User: The target is a DNA-binding protein: MNPIQKAIDAVGGRTVAASLLGISYVAVRKMAEKGALPRTDYTGETNYAHILAENSKGEVSEAWLLDKANPKHLAA
The starting antibody Fv, numbered sequentially along its heavy chain (HC) and light chain (LC), is: VH: QVQLVQSGAEVKKPGSSVKVSCKASGYSFSTSYISWVRQAPGQGLEYLGIIRVSVLSANYNEKFKGRVTITADKSTSTAYMELSSLRSEDTAVYYCARFVPEKRGGRNKTYVWGQGTMVTVSS VL: DVVMTQSPLSLPVTLGQPASISCRSSQSLLDEFGYTWLYWFQQRPGQSPRRLIYEVSNRYSGVPDRFSGSGSGTDFTLKISRVEAEDVGVYYCMQAYDWPVTFGQGTKLEIK

Here is the predicted structure of the unmutated complex.
């Protein structure tokens, strides 16, 4: 399972995720297609992993999401 | 109001270690990011690394691989940076800095600096 | 690493006149979500850096409106419309788009 898509489903879909994260529906779709958090979640400018985990009703944890959706596995 | 208060200046011998503390005020320390930056005398700013406090996971600039350790203690709202195997070139002011989490939305807009800690490495 | 290049490195300015500082990155700082992760900081003599501008053009609270940021992609500018004595110091751009975070060399602003 794509870890981003799992988190999106847990919070109630792309529209809900977009509202929670304060980004567009298209941006949520792009994140889900990539299966990775943005690098800014690791440099501190965004906190998307935390917000998704907090609103997932316990279905995903922040630590799990940061590990599984780390963009370092993608070519630079 | 968010503030970062760092520990006092230190004088160290080459080969030793230094541990600088950075105490954060304000809410949401447990969801914060604390980064560390240094500035050698008359020089620019150099990034050391960052800790994501929520999961106590740190990432380091490869330039300092193996010499820098960044930790945090949630109970005291304090982050730490330890630099080992000190050399004279490590003489610098060391800053902590923080992205302050927003209550809503995922962008951490506010970036706040500590007052700095002078570390002098000399024989 | 993303290289951040500032110019000029030294900027003497007559009090009350405008100042302009350039910052160029070795790669685009624009993400796929439309955000550009470029920041400006001011460091007054003897002080820690303080925040000025986030995400290219947005002033932090308490920053006078004589400071403005602009640019896109790889080219960015900080402008001070009327330099005041309190503006003396070193100005840094910073990128936080790609690992590791990197800074420009700094631009020292002085009153001539």
């Amino acid at each position: 399972m794509n870890p981003i898509q799992k988190a999106i489903d847990a919070v109630g879909g792309r529209t809900v995720a977009a509202s929670l994260l304060g980004i567009s529906y298209v941006a949520v779709r792009k994140m889900a297609e990539k299966g990775a958090l943005p690098r800014t979640d690791y440099t501190g400018e965004t906190n998307y992993a935390h917000i998704l985990a907090e609103n997932s009703k316990g279905e995903v944890s922040e630590a799990w999401l940061l590990d599984k959706a780390n963009p370092k596995h993608l070519a630079a | 109001q968010v503030q970062l208060v760092q520990s006092g200046a230190e004088v160290k011998k080459p080969g030793s270690s230094v541990k600088v503390s950075c105490k954060a005020s304000g809410y949401s320390f447990s969801t914060s990011y604390i980064s560390w930056v240094r500035q050698a005398p008359g020089q620019g700013l150099e990034y050391l690394g960052i800790i994501r406090v929520s999961v106590l996971s740190a990432n380091y600039n490869e330039k300092f691989k193996g010499r820098v350790t960044i930790t945090a203690d949630k109970s005291t709202s304090t982050a730490y940076m330890e630099l080992s195997s000190l050399r004279s070139e490590d003489t610098a002011v060391y800053y902590c800095a923080r992205f302050v989490p927003e209550k809503r939305g995922g962008r951490n807009k506010t970036y706040v600096w500590g007052q700095g800690t002078m570390v002098t490495v000399s024989s | 690493d993303v290289v951040m290049t500032q110019s000029p490195l030294s900027l003497p300015v007559t009090l009350g006149q405008p100042a302009s500082i350039s910052c160029r990155s070795s790669q685009s700082l624009l993400d796929e979500f439309g955000y550009t992760w470029l920041y400006w900081f001011q460091q007054r003599p003897g002080q820690s850096p303080r925040r000025l501008i986030y995400e290219v053009s947005n002033r932090y609270s308490g920053v006078p409106d004589r400071f403005s940021g602009s640019g896109s992609g790889t080219d960015f500018t900080l402008k001070i419309s009327r330099v005041e004595a309190e503006d003396v110091g070193v100005y840094y751009c910073m990128q936080a788009y790609d690992w590791p975070v990197t800074f420009g060399q700094g631009t020292k602003l002085e009153i001539k």
How does it sit?

Advisor: All complexes here are modeled, and all outcomes are predicted rather than measured. The antibody surrounds the target's R39 to N47 stretch. HC Y33 and R52 hydrogen-bond to its backbone and N47, and R52 also forms salt bridges with target D41 and E62. HC F99 and LC W37 flank target E45, while LC E32 and D98 pair with target K34 and R39, respectively.

User: Taking that as the template, what does HC R52→T + HC G106→N + LC W37→Y do?

Advisor: It ranks far lower and is dropped. No reliable pose emerges, so blaming the loss of HC R52's salt bridges is only an inference.

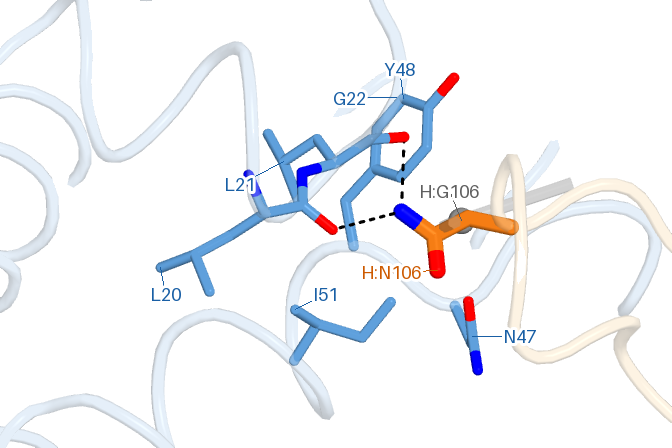
HC G106→N near target L21, N47 and Y48, with the old residue gray, the new orange and the target blue. The close-ups each come from a single predicted structure, whose polar contacts are dashed; only those that persist from model to model count as bonds in the text.

User: What about HC R104→P + LC E32→D + LC Y97→L?

Advisor: Predicted binding is improved, making this the template. LC L97 packs against target R39, which tyrosine only grazed. The shorter LC D32 keeps the salt bridge to target K34 and adds packing, while HC 104 makes no lasting contact either way. Snugger LC packing may be responsible, but no mutation is isolated.

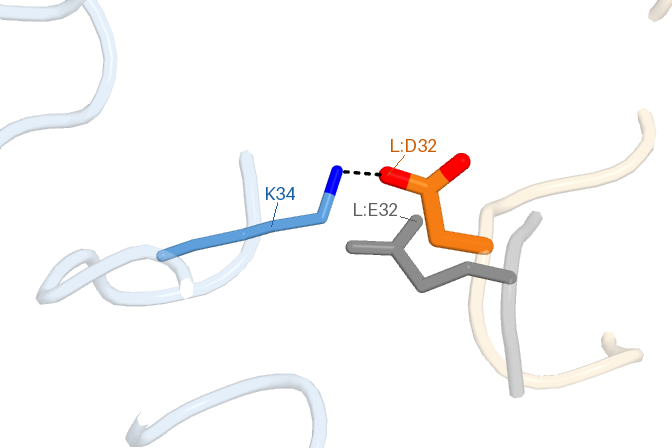
LC E32→D beside target K34.

User: And HC S54→G + LC L97→I?

Advisor: This is expected to hurt, so the template stays. Glycine lacks the hydroxyl that bonded to target E62, and isoleucine, branching nearer its backbone, only brushes target R39. HC R52 also loses its bridge to target D41 and its bond to N47.

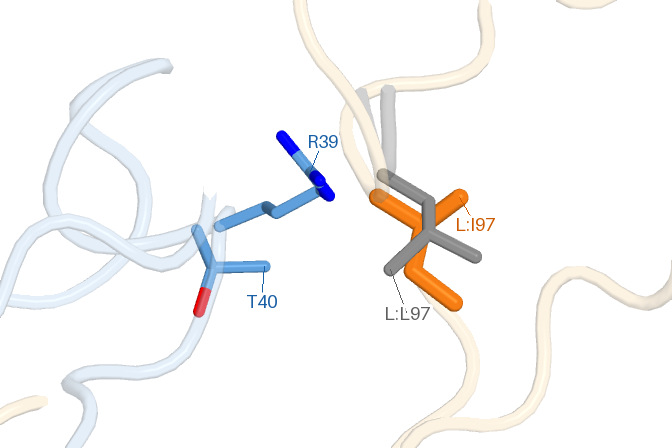
LC L97→I beside target R39 and T40.

User: How does HC R52→I + LC L97→Q fare?

Advisor: It ranks worse and is set aside. Isoleucine still touches target L66 but cannot replace arginine's polar links to D41, N47 and E62. Glutamine gives up most of the packing on target R39. Either loss could matter.

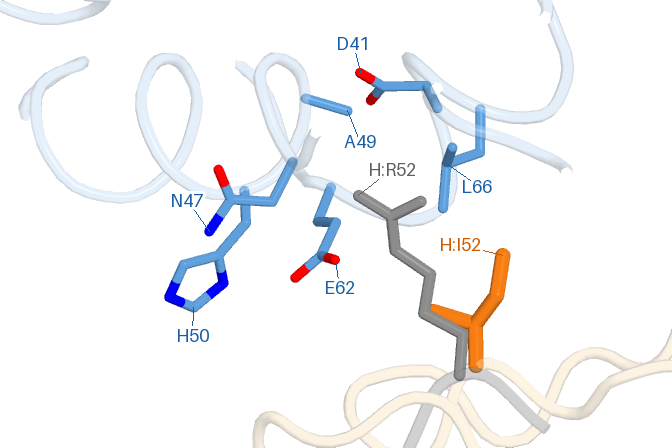
HC R52→I among target D41, N47, E62 and L66.

User: What happens with HC N108→S + LC W37→T?

Advisor: It ranks higher and becomes the template. Both smaller residues stay against target E45, though serine loses a bond to target G44 and threonine lacks tryptophan's reach to target T40 and T46. HC R107 now meets target E45, HC T31 bonds to target N47 and HC I50 touches target T43, while HC G106 lets go. Less bulk may allow the loops to resettle.

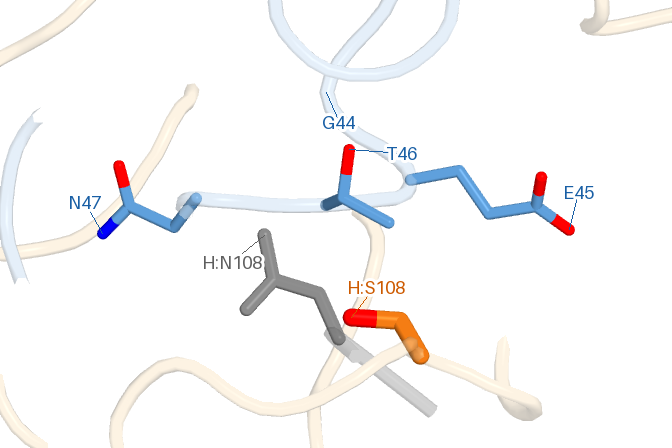
HC N108→S beside target G44 to N47.

User: And HC G106→A + LC W99→Y?

Advisor: Predicted binding is unchanged, as is the template. Alanine, like glycine, finds no stable partner. Tyrosine rests against target Y42, which tryptophan skimmed, without evident benefit.

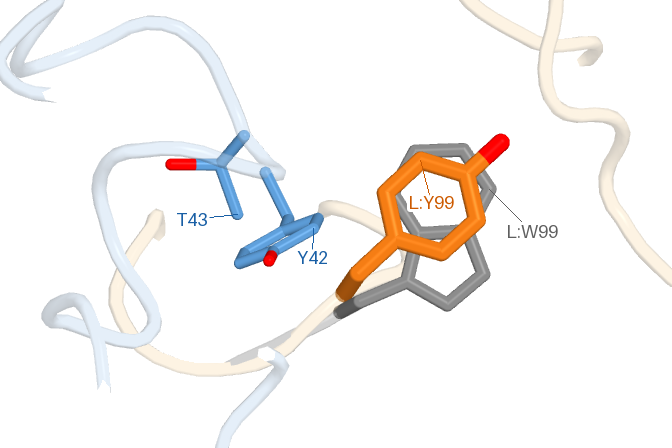
LC W99→Y beside target Y42 and T43.

User: What about HC G106→A + LC Y35→E + LC P100→S?

Advisor: This is predicted to be strongly deleterious and is discarded. None of the original residues holds the target steadily, and the variant has no dependable pose, so contacts cannot explain it. Since the alanine was tolerated last round, the LC mutations may be disturbing loop shape.

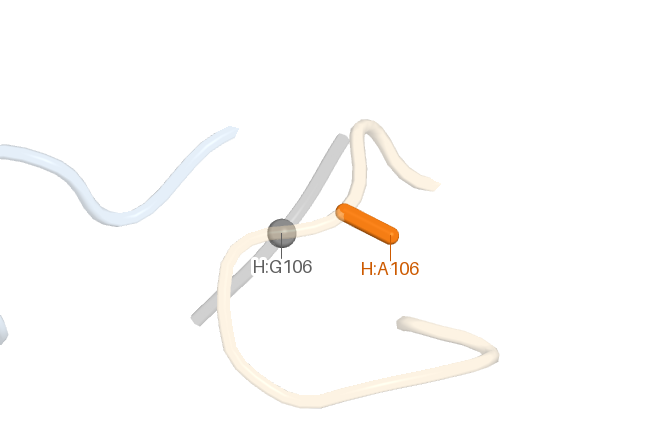
HC G106→A, with no target residue near enough to draw.

User: What does HC F99→R + HC S108→D + LC D32→E do?

Advisor: It ranks lower and is not kept. Arginine adds a salt bridge to target E45 where phenylalanine simply packed, but HC D108 loses serine's hold on that glutamate, perhaps through repulsion. HC T31 and Y33 lose bonds to target N47. LC E32 still pairs with target K34.

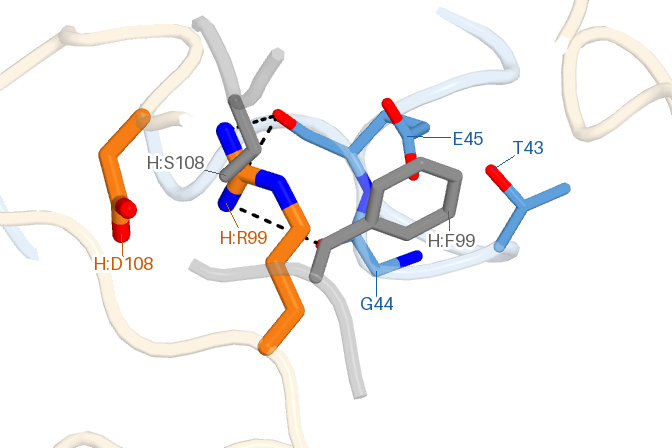
HC F99→R + HC S108→D near target T43, G44 and E45.

User: And HC Y33→N + LC W99→Y?

Advisor: The pair is predicted to be neutral, so the template holds. Asparagine touches target G44 but loses all of HC Y33's hydrogen bonds, while LC Y99 lies against target Y42 and T43. The contacts do not explain why losing those bonds costs so little.

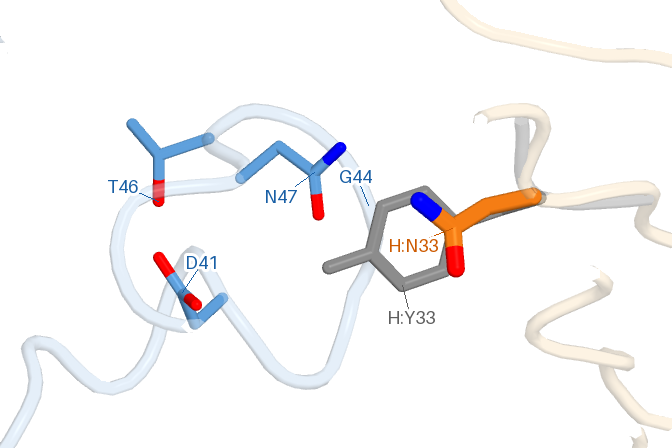
HC Y33→N among target D41, G44, T46 and N47.

User: What if it is HC S57→R + LC W99→Y?

Advisor: It ranks about level and is not adopted. Arginine reaches target A63 and forms a salt bridge with D67, where serine had no regular contact, and tyrosine again meets target Y42. A peripheral charge pair may barely repay the cost of shedding water.

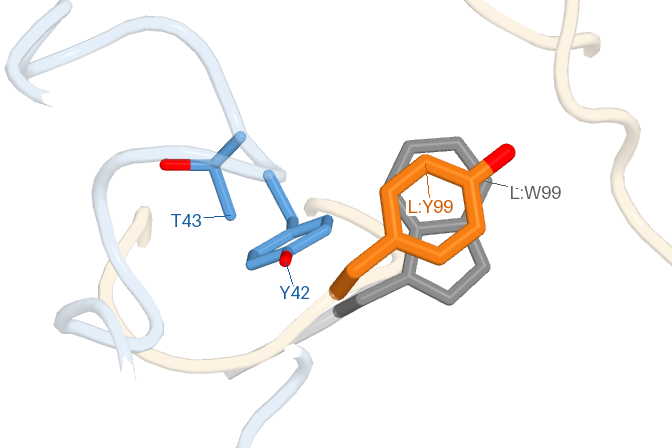
LC W99→Y near target Y42 and T43.

User: How about HC R52→N + HC G106→P + LC L97→Y?

Advisor: Predicted binding is sharply reduced, and the template stays. Neutral asparagine replaces arginine's network with a hydrogen bond to target E62, and HC T31 and Y33 lose bonds to target N47. Proline touches target Y48 and tyrosine stays on target R39, leaving the lost network as the likeliest cause.

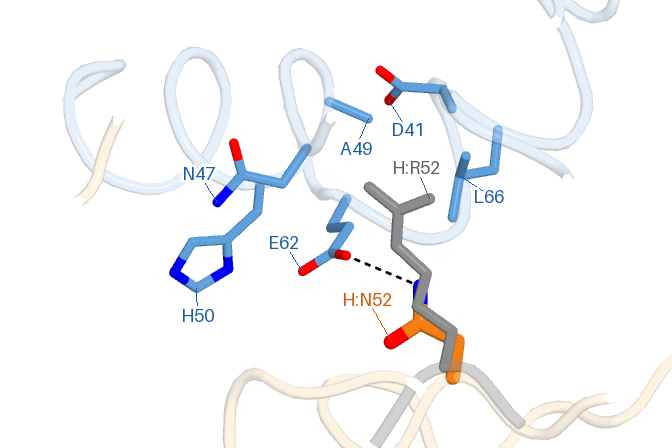
HC R52→N among target D41, N47, E62 and L66.

User: And HC F99→K + LC D32→E + LC L97→Y?

Advisor: It ranks about the same and is not carried forward. Lysine preserves phenylalanine's packing on target G44 and E45 and adds a salt bridge to E45. Meanwhile LC E32 loses the bridge to target K34, and LC Y97 only skims target R39. Gains and losses may cancel.

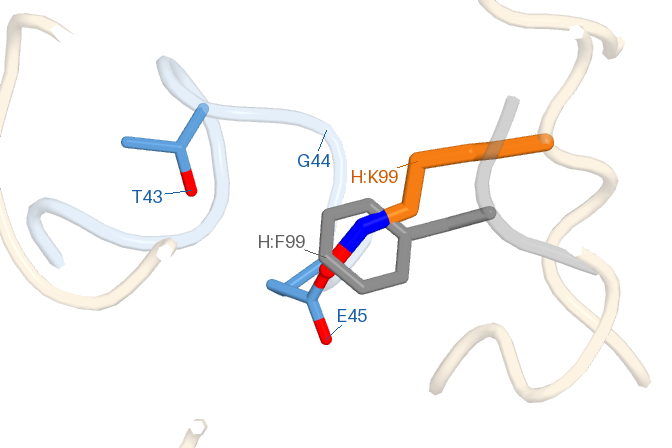
HC F99→K near target T43, G44 and E45.

User: What comes of LC F33→W + LC Y39→R + LC A96→N?

Advisor: These are predicted to be neutral together, leaving the template in place. Tryptophan extends the hydrophobic contact to target M31, arginine turns a hydrogen bond with target E45 into a salt bridge, and asparagine adds bonds to target T43 and E45. Contacts lost by HC T31, I50 and R107 may offset this.

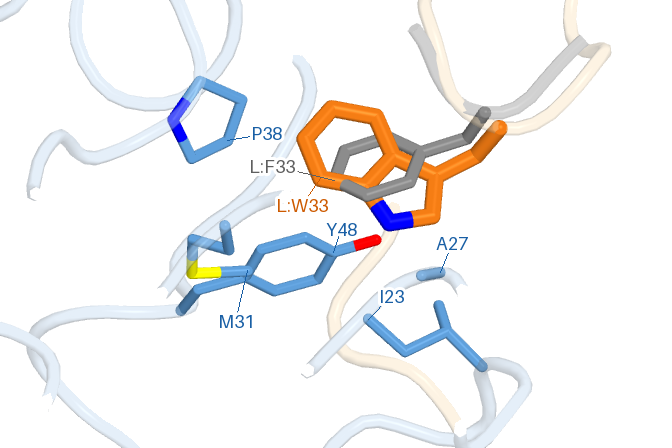
LC F33→W against target I23, A27, M31, P38 and Y48.

User: And HC Y33→R + HC V55→M + LC V101→K?

Advisor: This ranks far worse and is dropped. Arginine pairs with target E62 but loses tyrosine's bonds to target D41 and N47. Methionine spreads onto target A63 and L66, and lysine pairs with target E45. Burying new charges may cost more than their salt bridges return.

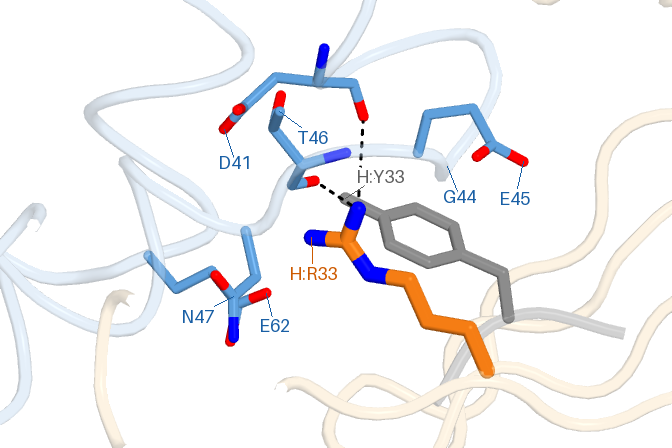
HC Y33→R among target D41, T46, N47 and E62.

User: What about LC D32→E + LC T37→L + LC L97→Y?

Advisor: It is expected to hurt greatly, so the template remains. Contacts with target K34 and R39 persist, and leucine adds target T40, so no lost contact explains it. The other two mutations were tolerated alongside HC F99→K, which tentatively points to the larger, nonpolar leucine beside target E45.

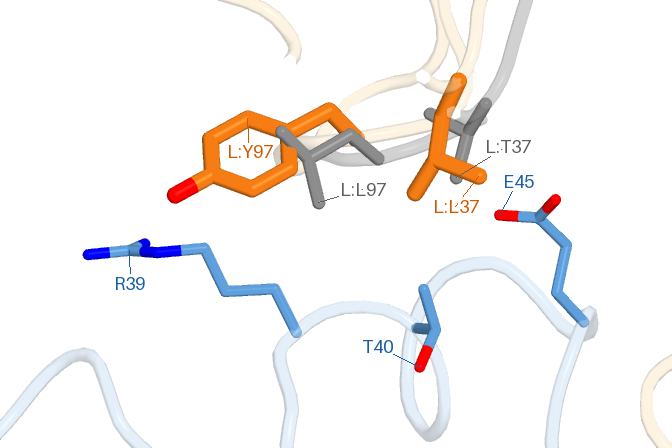
LC L97→Y + LC T37→L near target R39, T40 and E45.

User: How does HC T31→D + LC E55→N do?

Advisor: Predicted binding is essentially unchanged, and neither is kept. Aspartate bonds to target H50, but threonine's backbone bond to target N47 goes. Asparagine removes a negative charge near target E45, which should ease repulsion, yet no net gain appears.

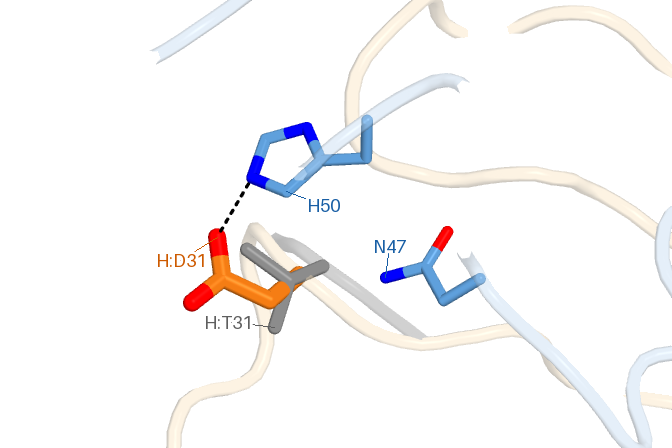
HC T31→D beside target N47 and H50.

User: And LC L97→Y + LC V101→P?

Advisor: It ranks much lower and is discarded. Tyrosine and proline still meet target R39 and T43, respectively, but HC T31, Y33 and I50 lose contacts with target N47, D41 and T43. Proline's rigid backbone may shift how the chains sit, though its effect is not isolated.

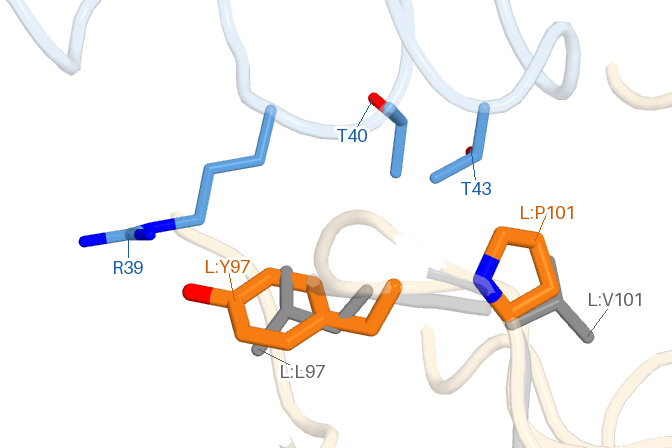
LC L97→Y + LC V101→P near target R39, T40 and T43.

User: Which design ranks best overall?

Advisor: The one carrying HC R104→P + HC N108→S + LC E32→D + LC W37→T + LC Y97→L. It ranks far higher than the start, with moderate confidence in its modeled interface: VH: QVQLVQSGAEVKKPGSSVKVSCKASGYSFSTSYISWVRQAPGQGLEYLGIIRVSVLSANYNEKFKGRVTITADKSTSTAYMELSSLRSEDTAVYYCARFVPEKPGGRSKTYVWGQGTMVTVSS VL: DVVMTQSPLSLPVTLGQPASISCRSSQSLLDDFGYTTLYWFQQRPGQSPRRLIYEVSNRYSGVPDRFSGSGSGTDFTLKISRVEAEDVGVYYCMQALDWPVTFGQGTKLEIK

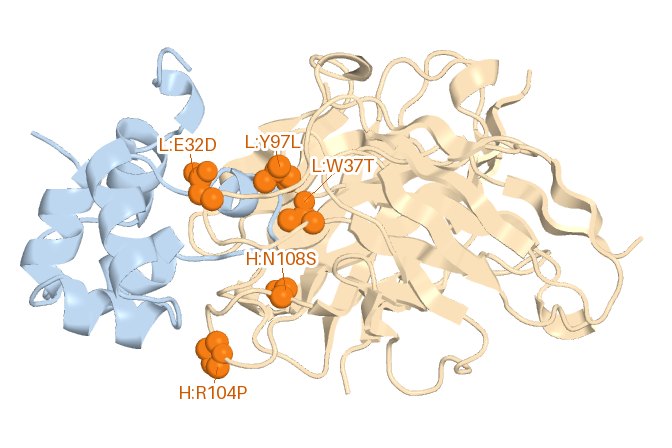
The final complex, with the target pale blue, the antibody pale orange and mutated side chains as orange spheres.

User: What does this target want from a binder?

Advisor: The predictions most consistently favor arginine at HC 52, linking target D41, N47 and E62; every combination replacing it ranks lower. Around target E45, they favor small polar residues at HC 108 and LC 37, taken together. They also favor leucine at LC 97 against target R39, with aspartate at LC 32 facing target K34.

The best design retains hydrogen bonding from HC Y33 and S54, aromatic packing from HC F99 and LC F33, and compact LC V101 on target T43, although some substitutions at HC 33, HC 99 and LC 33 are tolerated. Combinations placing lysine or proline at LC 101, leucine at LC 37 or aspartate at HC 108 are disfavored, as is LC Y35→E + LC P100→S. Because mutations come in groups, each preference is an inference, but adding salt bridges is not in itself enough to improve predicted binding.